Designing an antibody against a lupin pectinesterase inhibitor domain

The target is a pectinesterase inhibitor domain-containing protein from Lupinus: MAIKKGIEGQNYLLNLMKTNPSQAIHECATIDYNGSISSFKIAKVDLTQDPLSASYDAKIASDGPTKCEEAIKADNINDPTLFNMNKTILLLSDIASLAANKVGRF

The starting antibody Fv, numbered sequentially along each chain, is: VH: QVQLVQSGSEVKKPGASVKVSCKASGYTFTSYYISWVRQAPGQGLEWMGWINPDGGIPKYGNNLQGRVTVTTDTSTATAYMEVRSLTSDDTAVYYCARDRNGFFTGAYDVWGQGTLVTVSS VL: DVVMTQSPLSLPVTLGQPASISCRSSQSLVSFTGNTYLNWFQQRPGQSPRRLIYKVSNRASGVPDRFSGSGSGTTFTLKISRVEAEDVGIYYCMQDLRNTGTFGQGTKVEIK

Backbone model:
């Protein structure tokens, strides 16, 4: 779910660049969302081998939408759809981290 | 065991290029970014850039002005960093490091041993 | 754009005594979510750097608890509660709020 939502958000951002090109949107679409997707992918791989590392990997995925919000705020961009996508990724990061932590305890 | 092994030291003349390799082992190469950091003699660390081997998308530091190219070869699990138009200011030890996501807060759990590049006439 | 300034640049220490290194940023490193993107690295003589502290105060895996980080906004401190011989080296603060990481100048810690 988290990887799929990350890709959907990235595609929205890439399409947004076609009509509202800015350095902030480019940073979100390429750097920030790629970083979140990578973190979720590593967490998925770690879940079978090292669930506590998976919990950490899922948690640091939240840095992507956080940095995206910093970039769009700095450029005074107000896009409610983007804001909701960022909040969704933040939530999924917390959920995935907690779920992986529970597997690691047992 | 996870390792990053870099190519050996090099001596170059001003105006030449250098390409440093960083061979990864012990993990799935395409799952992690590779970052490059350099350190001039007696100076601090300078981030040069990173690359995502899954898709080959690089990001560079502000000071490098298009002189640096980072690439990967997934068939050999090797990352490369090239600096063109060398000057004496490029004399440094160059490090590669493994990076989970391009965010420094999750970064640099494994480092290469460093490669000294000396630029002199 | 973000300038990281460390002090002191050279810190002679006595084994078993505390040591403290300061770092200031030219801008706040606090994000929209309240995270603060300030890290500390250690480089022992002849070795590659390693991460000590991330997000101000979180110790990286394998880092002894004699290392601690603190601070907020633009002013940060790394403390070593009781210096050991292996703590000799250069310490860097580093920020990455906007994915363009910048390091401080480094603080060289050596035994008196």
């Amino acid at each position: 779910m988290a990887i799929k939502k990350g890709i959907e958000g990235q595609n929205y951002l890439l399409n947004l660049m076609k009509t509202n090109p800015s350095q902030a949107i480019h940073e979100c679409a390429t750097i920030d969302y790629n970083g979140s997707i990578s973190s979720f992918k590593i967490a998925k791989v770690d879940l079978t081998q090292d669930p506590l590392s998976a919990s950490y990997d899922a948690k640091i995925a939240s840095d992507g939408p956080t940095k995206c919000e910093e970039a769009i705020k700095a450029d005074n961009i107000n896009d409610p759809t983007l804001f909701n996508m960022n909040k969704t990724i933040l939530l999924l990061s917390d959920i995935a981290s907690l779920a992986a932590n529970k597997v690691g305890r047992f | 065991q996870v390792q990053l092994v870099q190519s050996g030291s090099e001596v170059k003349k001003p105006g030449a290029s250098v390409k440093v390799s960083c061979k990864a082992s012990g993990y799935t190469f395409t799952s992690y970014y590779i970052s490059w950091v350099r350190q001039a003699p007696g100076q601090g660390l300078e981030w040069m850039g990173w690359i995502n081997p899954d898709g080959g998308i690089p990001k560079y530091g502000n000071n490098l002005q298009g002189r640096v190219t980072v690439t990967t070869d997934t068939s050999t699990a090797t990352a490369y960093m090239e600096v063109r138009s060398l000057t004496s200011d490029d004399t440094a030890v160059y490090y590669c490091a493994r990076d989970r996501n391009g965010f420094f807060t999750g970064a640099y759990d494994v480092w290469g041993q460093g490669t000294l590049v000396t630029v002199s006439s | 754009d973000v300038v990281m300034t460390q002090s002191p640049l050279s810190l002679p220490v006595t084994l078993g005594q505390p040591a403290s290194i300061s770092c200031r940023s030219s801008q706040s490193l606090v994000s929209f979510t309240g995270n603060t993107y300030l890290n500390w690295f250690q480089q022992r003589p002849g070795q590659s750097p390693r991460r000590l502290i991330y997000k101000v105060s979180n110790r990286a895996s394998g880092v002894p608890d004699r290392f601690s980080g603190s601070g907020s906004g633009t002013t940060f401190t790394l403390k070593i509660s009781r210096v050991e011989a292996e703590d000799v080296g250069i310490y860097y603060c580093m920020q990455d709020l906007r994915n363009t990481g910048t390091f401080g100048q480094g603080t060289k810690v050596e035994i008196k």

None of these antibodies has been made or tested, so all structures and binding effects are predictions.

The first design puts leucine in place of light-chain Tyr54 and serine in place of light-chain Asp96. Predicted binding is greatly reduced. In the starting design, the framework residue Tyr54 rests against the target's Tyr56, while Asp96 in CDR-L3 holds the target's Lys67 by a salt bridge and a backbone hydrogen bond. The edited antibody has no reliable modelled pose, and losing either the ring or the charge could be responsible.

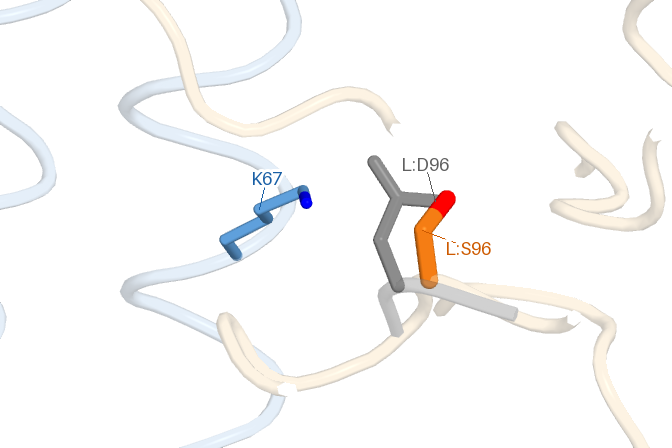
Serine in place of light-chain Asp96 beside target Lys67, with the old side chain gray, the new one orange and target residues blue. The close-ups each come from a single predicted structure, whose polar contacts are dashed; the discussion ignores those that don't recur across predictions.

Next, asparagine in place of heavy-chain Phe103 accompanies the same leucine in place of light-chain Tyr54. This is a far poorer predicted binder. Phe103, in CDR-H3, lies across the target's Asp32, Gly35, Asp63, Gly64 and Lys67. Glycines leave room on a helix for a broad ring, which asparagine probably cannot fill. However, the new pose is uncertain, and the shared leucine could explain both results.

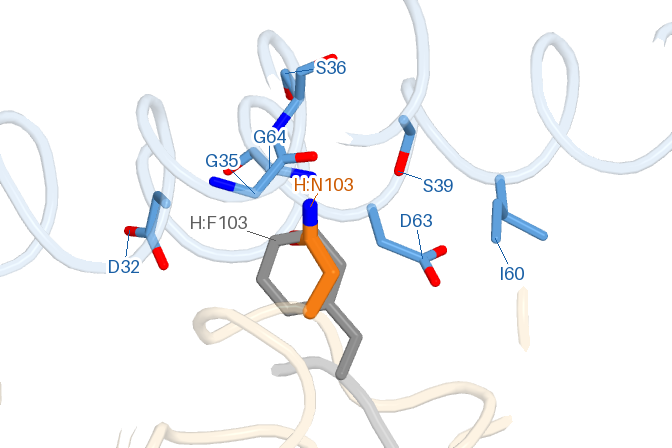
Asparagine in place of heavy-chain Phe103, with target Asp32, Gly35, Asp63 and Gly64.

With threonine in place of heavy-chain Phe103 and leucine in place of heavy-chain Thr105, the antibody is expected to be a much weaker binder. Thr105 normally makes a backbone hydrogen bond with the target's Tyr56 and another hydrogen bond with its Asp63. No convincing complex emerges, plausibly because CDR-H3 gives up a ring and a hydroxyl together.

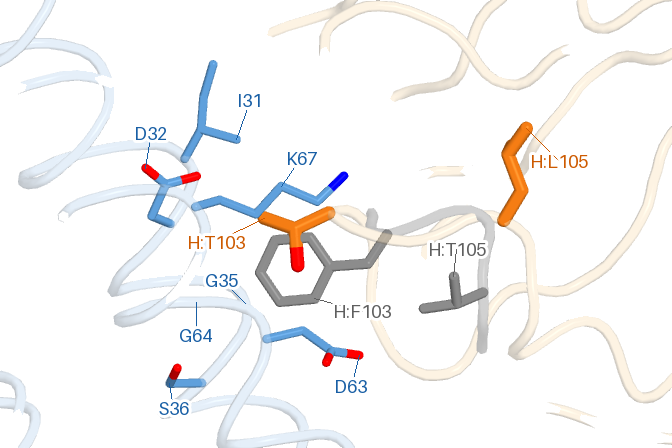
Threonine in place of heavy-chain Phe103 and leucine in place of Thr105, near target Gly35, Asp63 and Gly64.

Histidine in place of heavy-chain Arg100, paired with arginine in place of light-chain Tyr54, is computed to be highly unfavorable. Arg100 in CDR-H3 forms a salt bridge with the target's Asp57, lies against Ile42 and Tyr56, and makes a backbone hydrogen bond with Ser38. Shorter, mostly neutral histidine is unlikely to keep that bridge, although the pose is too uncertain to tell.

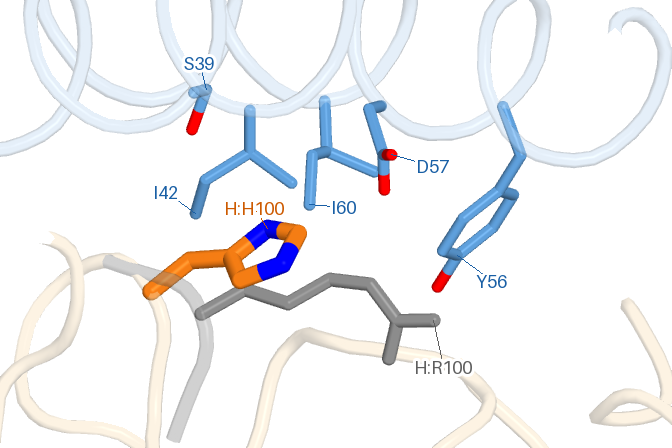
Histidine in place of heavy-chain Arg100, with target Ile42, Tyr56 and Asp57.

The next design has serine in place of heavy-chain Asp54 and proline in place of light-chain Tyr37. Predicted binding is essentially unchanged. CDR-H2 loses its salt bridge to the target's Lys41, and CDR-L1 loses a ring that covered Asp63, Thr66 and Lys67 and hydrogen-bonded to Asp63. Neither replacement keeps a steady contact. Compensation may come from light-chain Asn35, now hydrogen-bonded to the target's Thr66, and light-chain Arg98, now touching its Glu70. The starting sequence remains the working design.

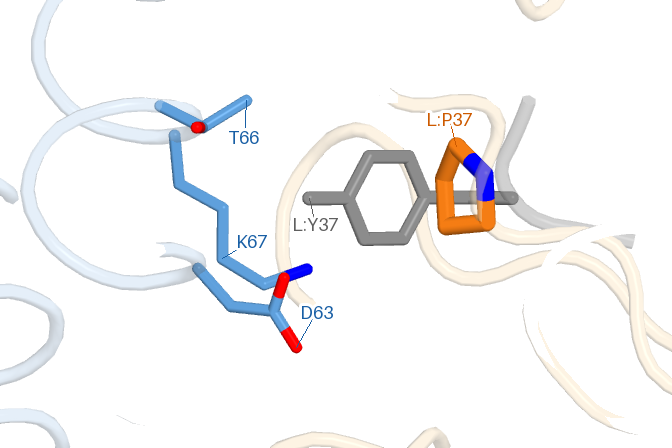
Proline in place of light-chain Tyr37, with target Asp63, Thr66 and Lys67.

Phenylalanine in place of light-chain Tyr37 and serine in place of light-chain Lys55 also leave predicted binding about the same. Phe37 covers the same three target residues without the hydrogen bond to Asp63. Lys55 in CDR-L2 had a salt bridge to that same aspartate, whereas serine makes no lasting contact. Both polar links appear dispensable, but the edits are not kept.

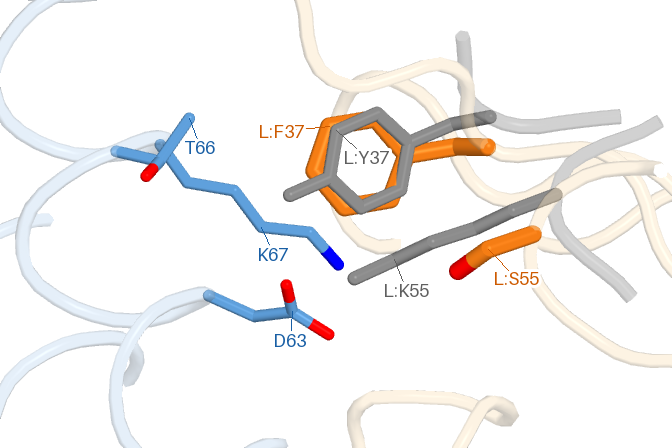
Phenylalanine in place of light-chain Tyr37 and serine in place of Lys55, with target Asp63, Thr66 and Lys67.

Histidine in place of heavy-chain Tyr33, with isoleucine in place of heavy-chain Asn101, gives a poorer predicted binder. Tyr33 in CDR-H1 only grazed the target, and histidine has no steady contact. Asn101 in CDR-H3 sat against the target's Gly35 and hydrogen-bonded to Ser39. Isoleucine touches Gly35, Ser38 and Ser39, but can hydrogen-bond only through its backbone. Heavy-chain Arg100 gains a salt bridge to the target's Asp46 yet loses its bond to Ser38, and heavy-chain Thr105 loses its bond to the target's Asp63, suggesting that the loop sits less well.

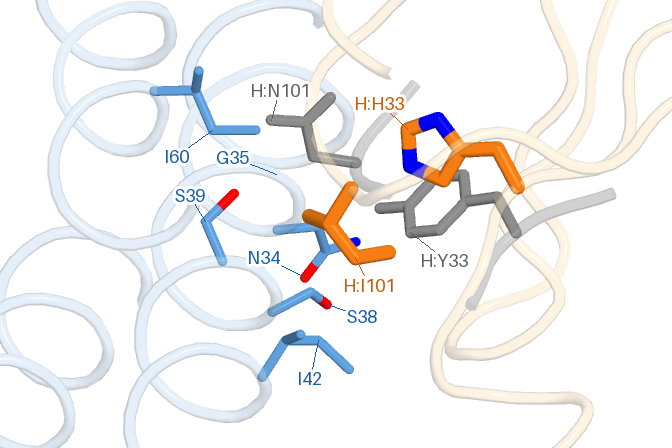
Isoleucine in place of heavy-chain Asn101 and histidine in place of Tyr33, near target Gly35, Ser38 and Ser39.

Another design places phenylalanine in place of heavy-chain Thr105 and asparagine in place of light-chain Tyr37. Predicted binding is sharply reduced. Both original hydroxyls bonded to the target's Asp63, and the new complex cannot be modelled with confidence. Since light-chain position 37 tolerated even proline, a bulky ring replacing the small threonine is the likelier cause.

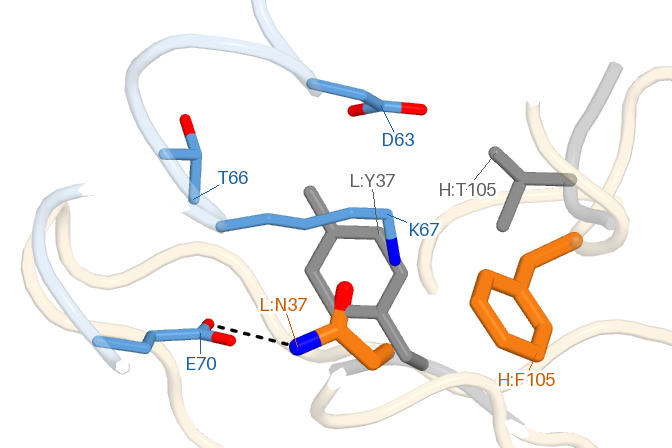
Asparagine in place of light-chain Tyr37 and phenylalanine in place of heavy-chain Thr105, near target Asp63, Thr66 and Lys67.

Phenylalanine in place of light-chain Tyr37 returns, now with tyrosine in place of light-chain Lys55. The result is a better predicted binder. Phe37 keeps the ring contacts as before. Tyr55 trades the salt bridge to the target's Asp63 for a hydrogen bond and lies against both Asp63 and the target's Lys59. Phe37 with Ser55 brought no gain, which points to the tyrosine. Its ring probably suits the neighboring lysine better than another positive charge does. Both edits enter the working design.

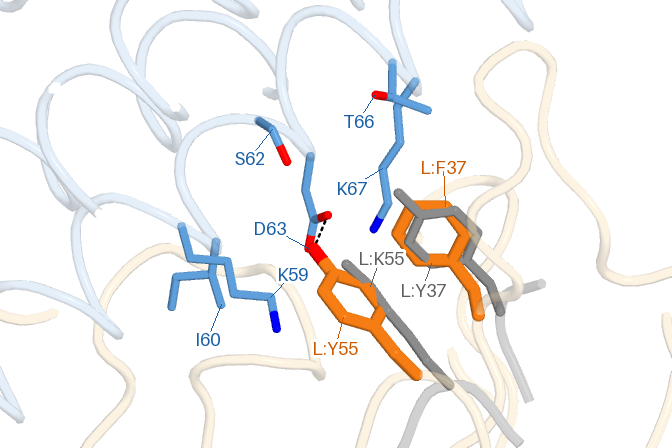
Phenylalanine in place of light-chain Tyr37 and tyrosine in place of Lys55, with target Lys59, Asp63, Thr66 and Lys67.

Against this new working design, alanine in place of heavy-chain Gly106 and valine in place of light-chain Leu97 are computed to be unfavorable. Gly106 in CDR-H3 only brushed the target's Tyr56 and Ile60, while alanine gains a backbone hydrogen bond with Tyr56. Valine in CDR-L3 skims the target's Lys67 just as leucine did. These contacts do not explain the decline.

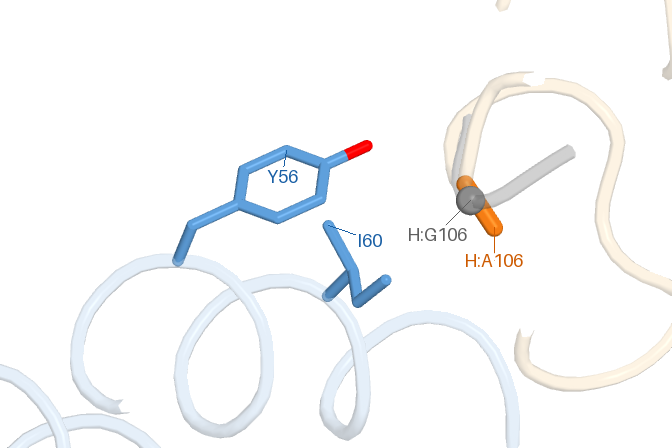
Alanine in place of heavy-chain Gly106, with target Tyr56 and Ile60.

Isoleucine in place of heavy-chain Ser31 and lysine in place of heavy-chain Tyr33 reduce predicted binding. The isoleucine turns a glancing CDR-H1 contact into packing against the target's Ile42, while the lysine hardly reaches Gly35. In the heavy chain, Arg100 gains the bridge to target Asp46 and Asn101 reaches target Ile60, but Arg100 loses target Ser38 and Phe103 loses target Asp32 and Lys67. Disturbing CDR-H3 seems to outweigh the added contacts.

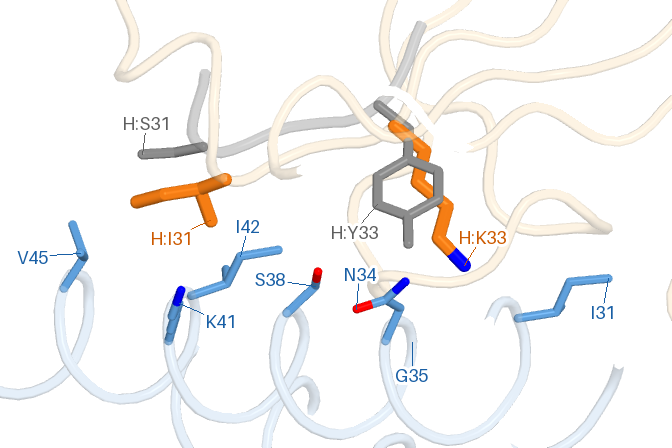
Isoleucine in place of heavy-chain Ser31 and lysine in place of Tyr33, near target Gly35, Ser38 and Ile42.

A design with tryptophan in place of heavy-chain Tyr32 and phenylalanine in place of heavy-chain Arg100 is expected to be a much weaker binder. Tryptophan in CDR-H1 meets the target's Ile42 as tyrosine did. Phe100 lies against the target's Ser39, Ile42, Asp57 and Ile60, but the salt bridge to Asp57 and the backbone bond to Ser38 are gone. Covering an aspartate without balancing its charge is a likely cost, though the tryptophan may contribute.

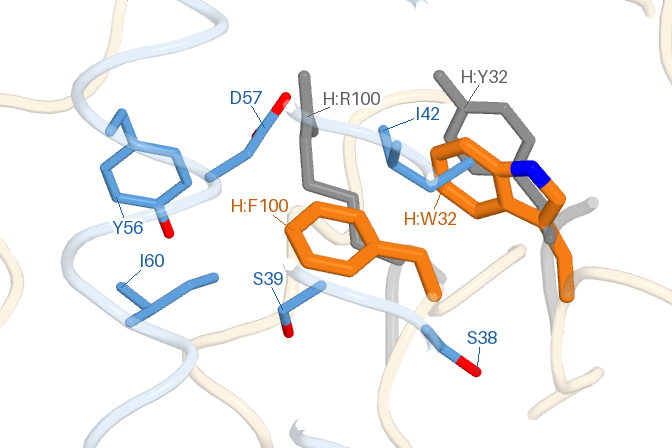
Phenylalanine in place of heavy-chain Arg100 and tryptophan in place of Tyr32, near target Ile42, Asp57 and Ile60.

Serine in place of light-chain Tyr55, together with aspartate in place of light-chain Asn99, makes a far poorer predicted binder. Serine removes the ring beside the target's Lys59 and Asp63. Asn99 in CDR-L3 hydrogen-bonds to the target's Glu27, Asp32 and Lys67 and touches Ile31. No dependable pose remains. Because Ser55 was tolerated earlier, much of the damage may come from putting a negative charge beside two acidic residues.

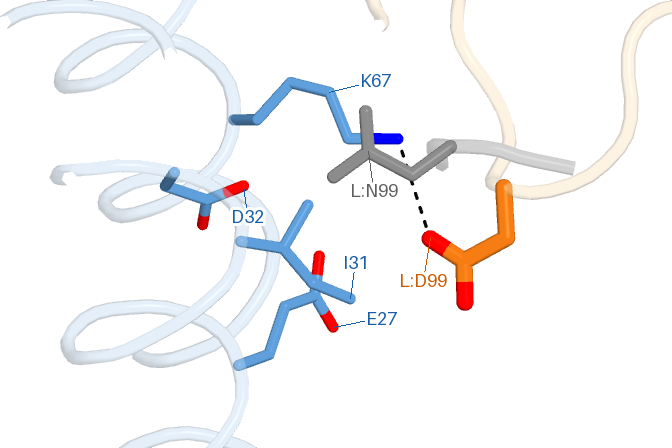
Aspartate in place of light-chain Asn99, with target Glu27, Ile31, Asp32 and Lys67.

With tryptophan in place of light-chain Phe37 and lysine in place of light-chain Tyr55, predicted binding is reduced. Tryptophan keeps the ring contacts and adds a hydrogen bond to the target's Glu70. Lysine restores the salt bridge to Asp63 but gives up the tyrosine's packing. Nearby, light-chain Phe32 and Thr33 lose their hydrogen bonds to the target's Glu70 and Thr66. Despite new contacts elsewhere, losing Tyr55 or shifting CDR-L1 could account for the result.

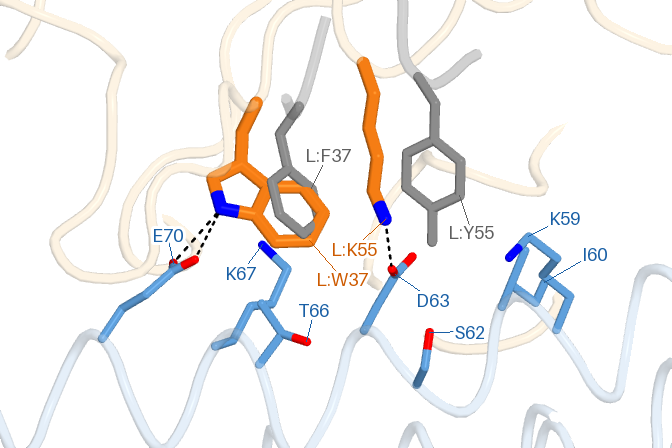
Tryptophan in place of light-chain Phe37 and lysine in place of Tyr55, with target Lys59, Asp63 and Glu70.

Alanine in place of heavy-chain Asn101 and aspartate in place of heavy-chain Thr105 are computed to be strongly unfavorable. Alanine still touches the target's Gly35 but loses the hydrogen bond to Ser39. Aspartate bonds to the target's Tyr56 but no longer to Asp63, which it probably repels. Light-chain Asp96 also loses its salt bridge to the target's Lys67.

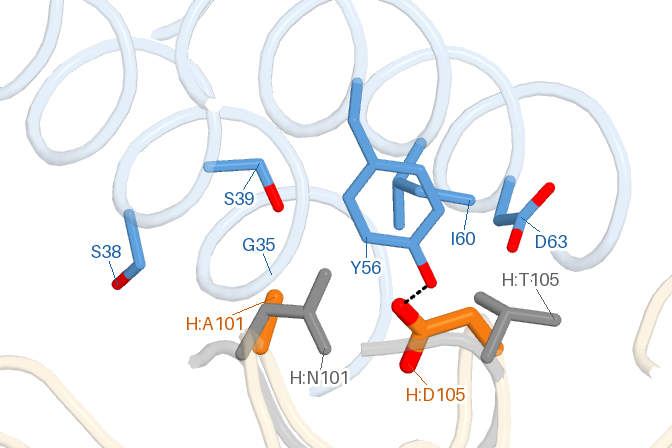
Alanine in place of heavy-chain Asn101 and aspartate in place of Thr105, with target Ser39, Tyr56 and Asp63.

Lysine in place of heavy-chain Arg100 is then combined with proline in place of light-chain Ser31. Predicted binding is improved. Lysine no longer packs against the target's Tyr56, but preserves the Asp57 salt bridge, the Ser38 backbone bond and the Ile42 contact. Ser31 touched the target's Glu70, whereas proline settles against Thr66 and may stiffen CDR-L1, as light-chain Thr33 lets go of Thr66. Heavy-chain Thr105 gains packing with the target's Ile60, and light-chain Arg51 with its Tyr56. Neither edit can be credited separately, and both are kept.

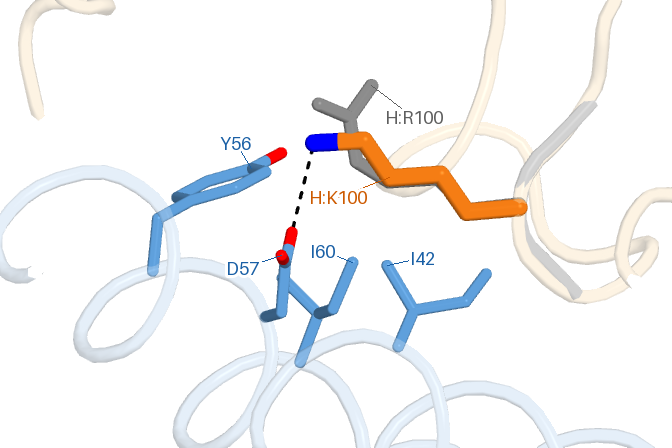
Lysine in place of heavy-chain Arg100, with target Ile42, Tyr56, Asp57 and Ile60.

The best design overall thus carries heavy-chain Lys100 and light-chain Pro31, Phe37 and Tyr55. It is expected to be a much stronger binder than the starting antibody, with moderate confidence in the modelled interface.

Its sequence is: VH: QVQLVQSGSEVKKPGASVKVSCKASGYTFTSYYISWVRQAPGQGLEWMGWINPDGGIPKYGNNLQGRVTVTTDTSTATAYMEVRSLTSDDTAVYYCARDKNGFFTGAYDVWGQGTLVTVSS VL: DVVMTQSPLSLPVTLGQPASISCRSSQSLVPFTGNTFLNWFQQRPGQSPRRLIYYVSNRASGVPDRFSGSGSGTTFTLKISRVEAEDVGIYYCMQDLRNTGTFGQGTKVEIK

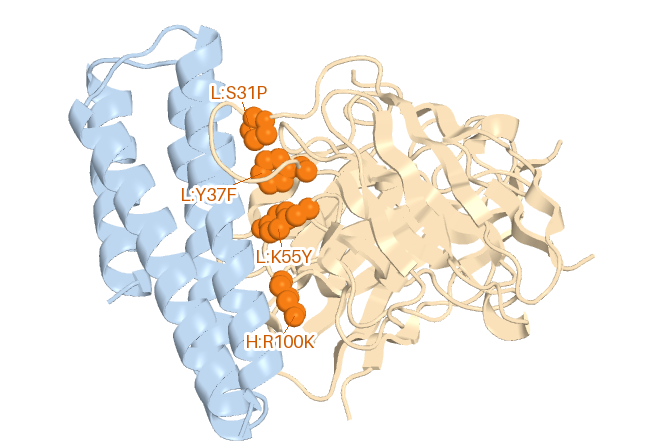
The final complex, with the target pale blue, the antibody pale orange and the changed side chains as orange spheres.

On this helical target, the predictions favor a CDR-H3 with a long, positive side chain at heavy-chain position 100 for target Asp57, a ring at 103 over target Gly35 and Gly64, and small, neutral hydrogen-bonding residues at 101 and 105 for target Ser39 and Asp63. In the light chain, they favor tyrosine at 55 between target Lys59 and Asp63, with phenylalanine at the more tolerant position 37 and proline at 31 in the best combination. Light-chain Tyr54 against target Tyr56, and light-chain Asp96 and Asn99 around target Lys67, look worth keeping, although each was only changed alongside another residue. The predictions argue against acidic side chains facing the target's Glu27, Asp32 or Asp63, bulk at heavy-chain position 105, and extra contacts gained at the expense of the existing CDR-H3 fit.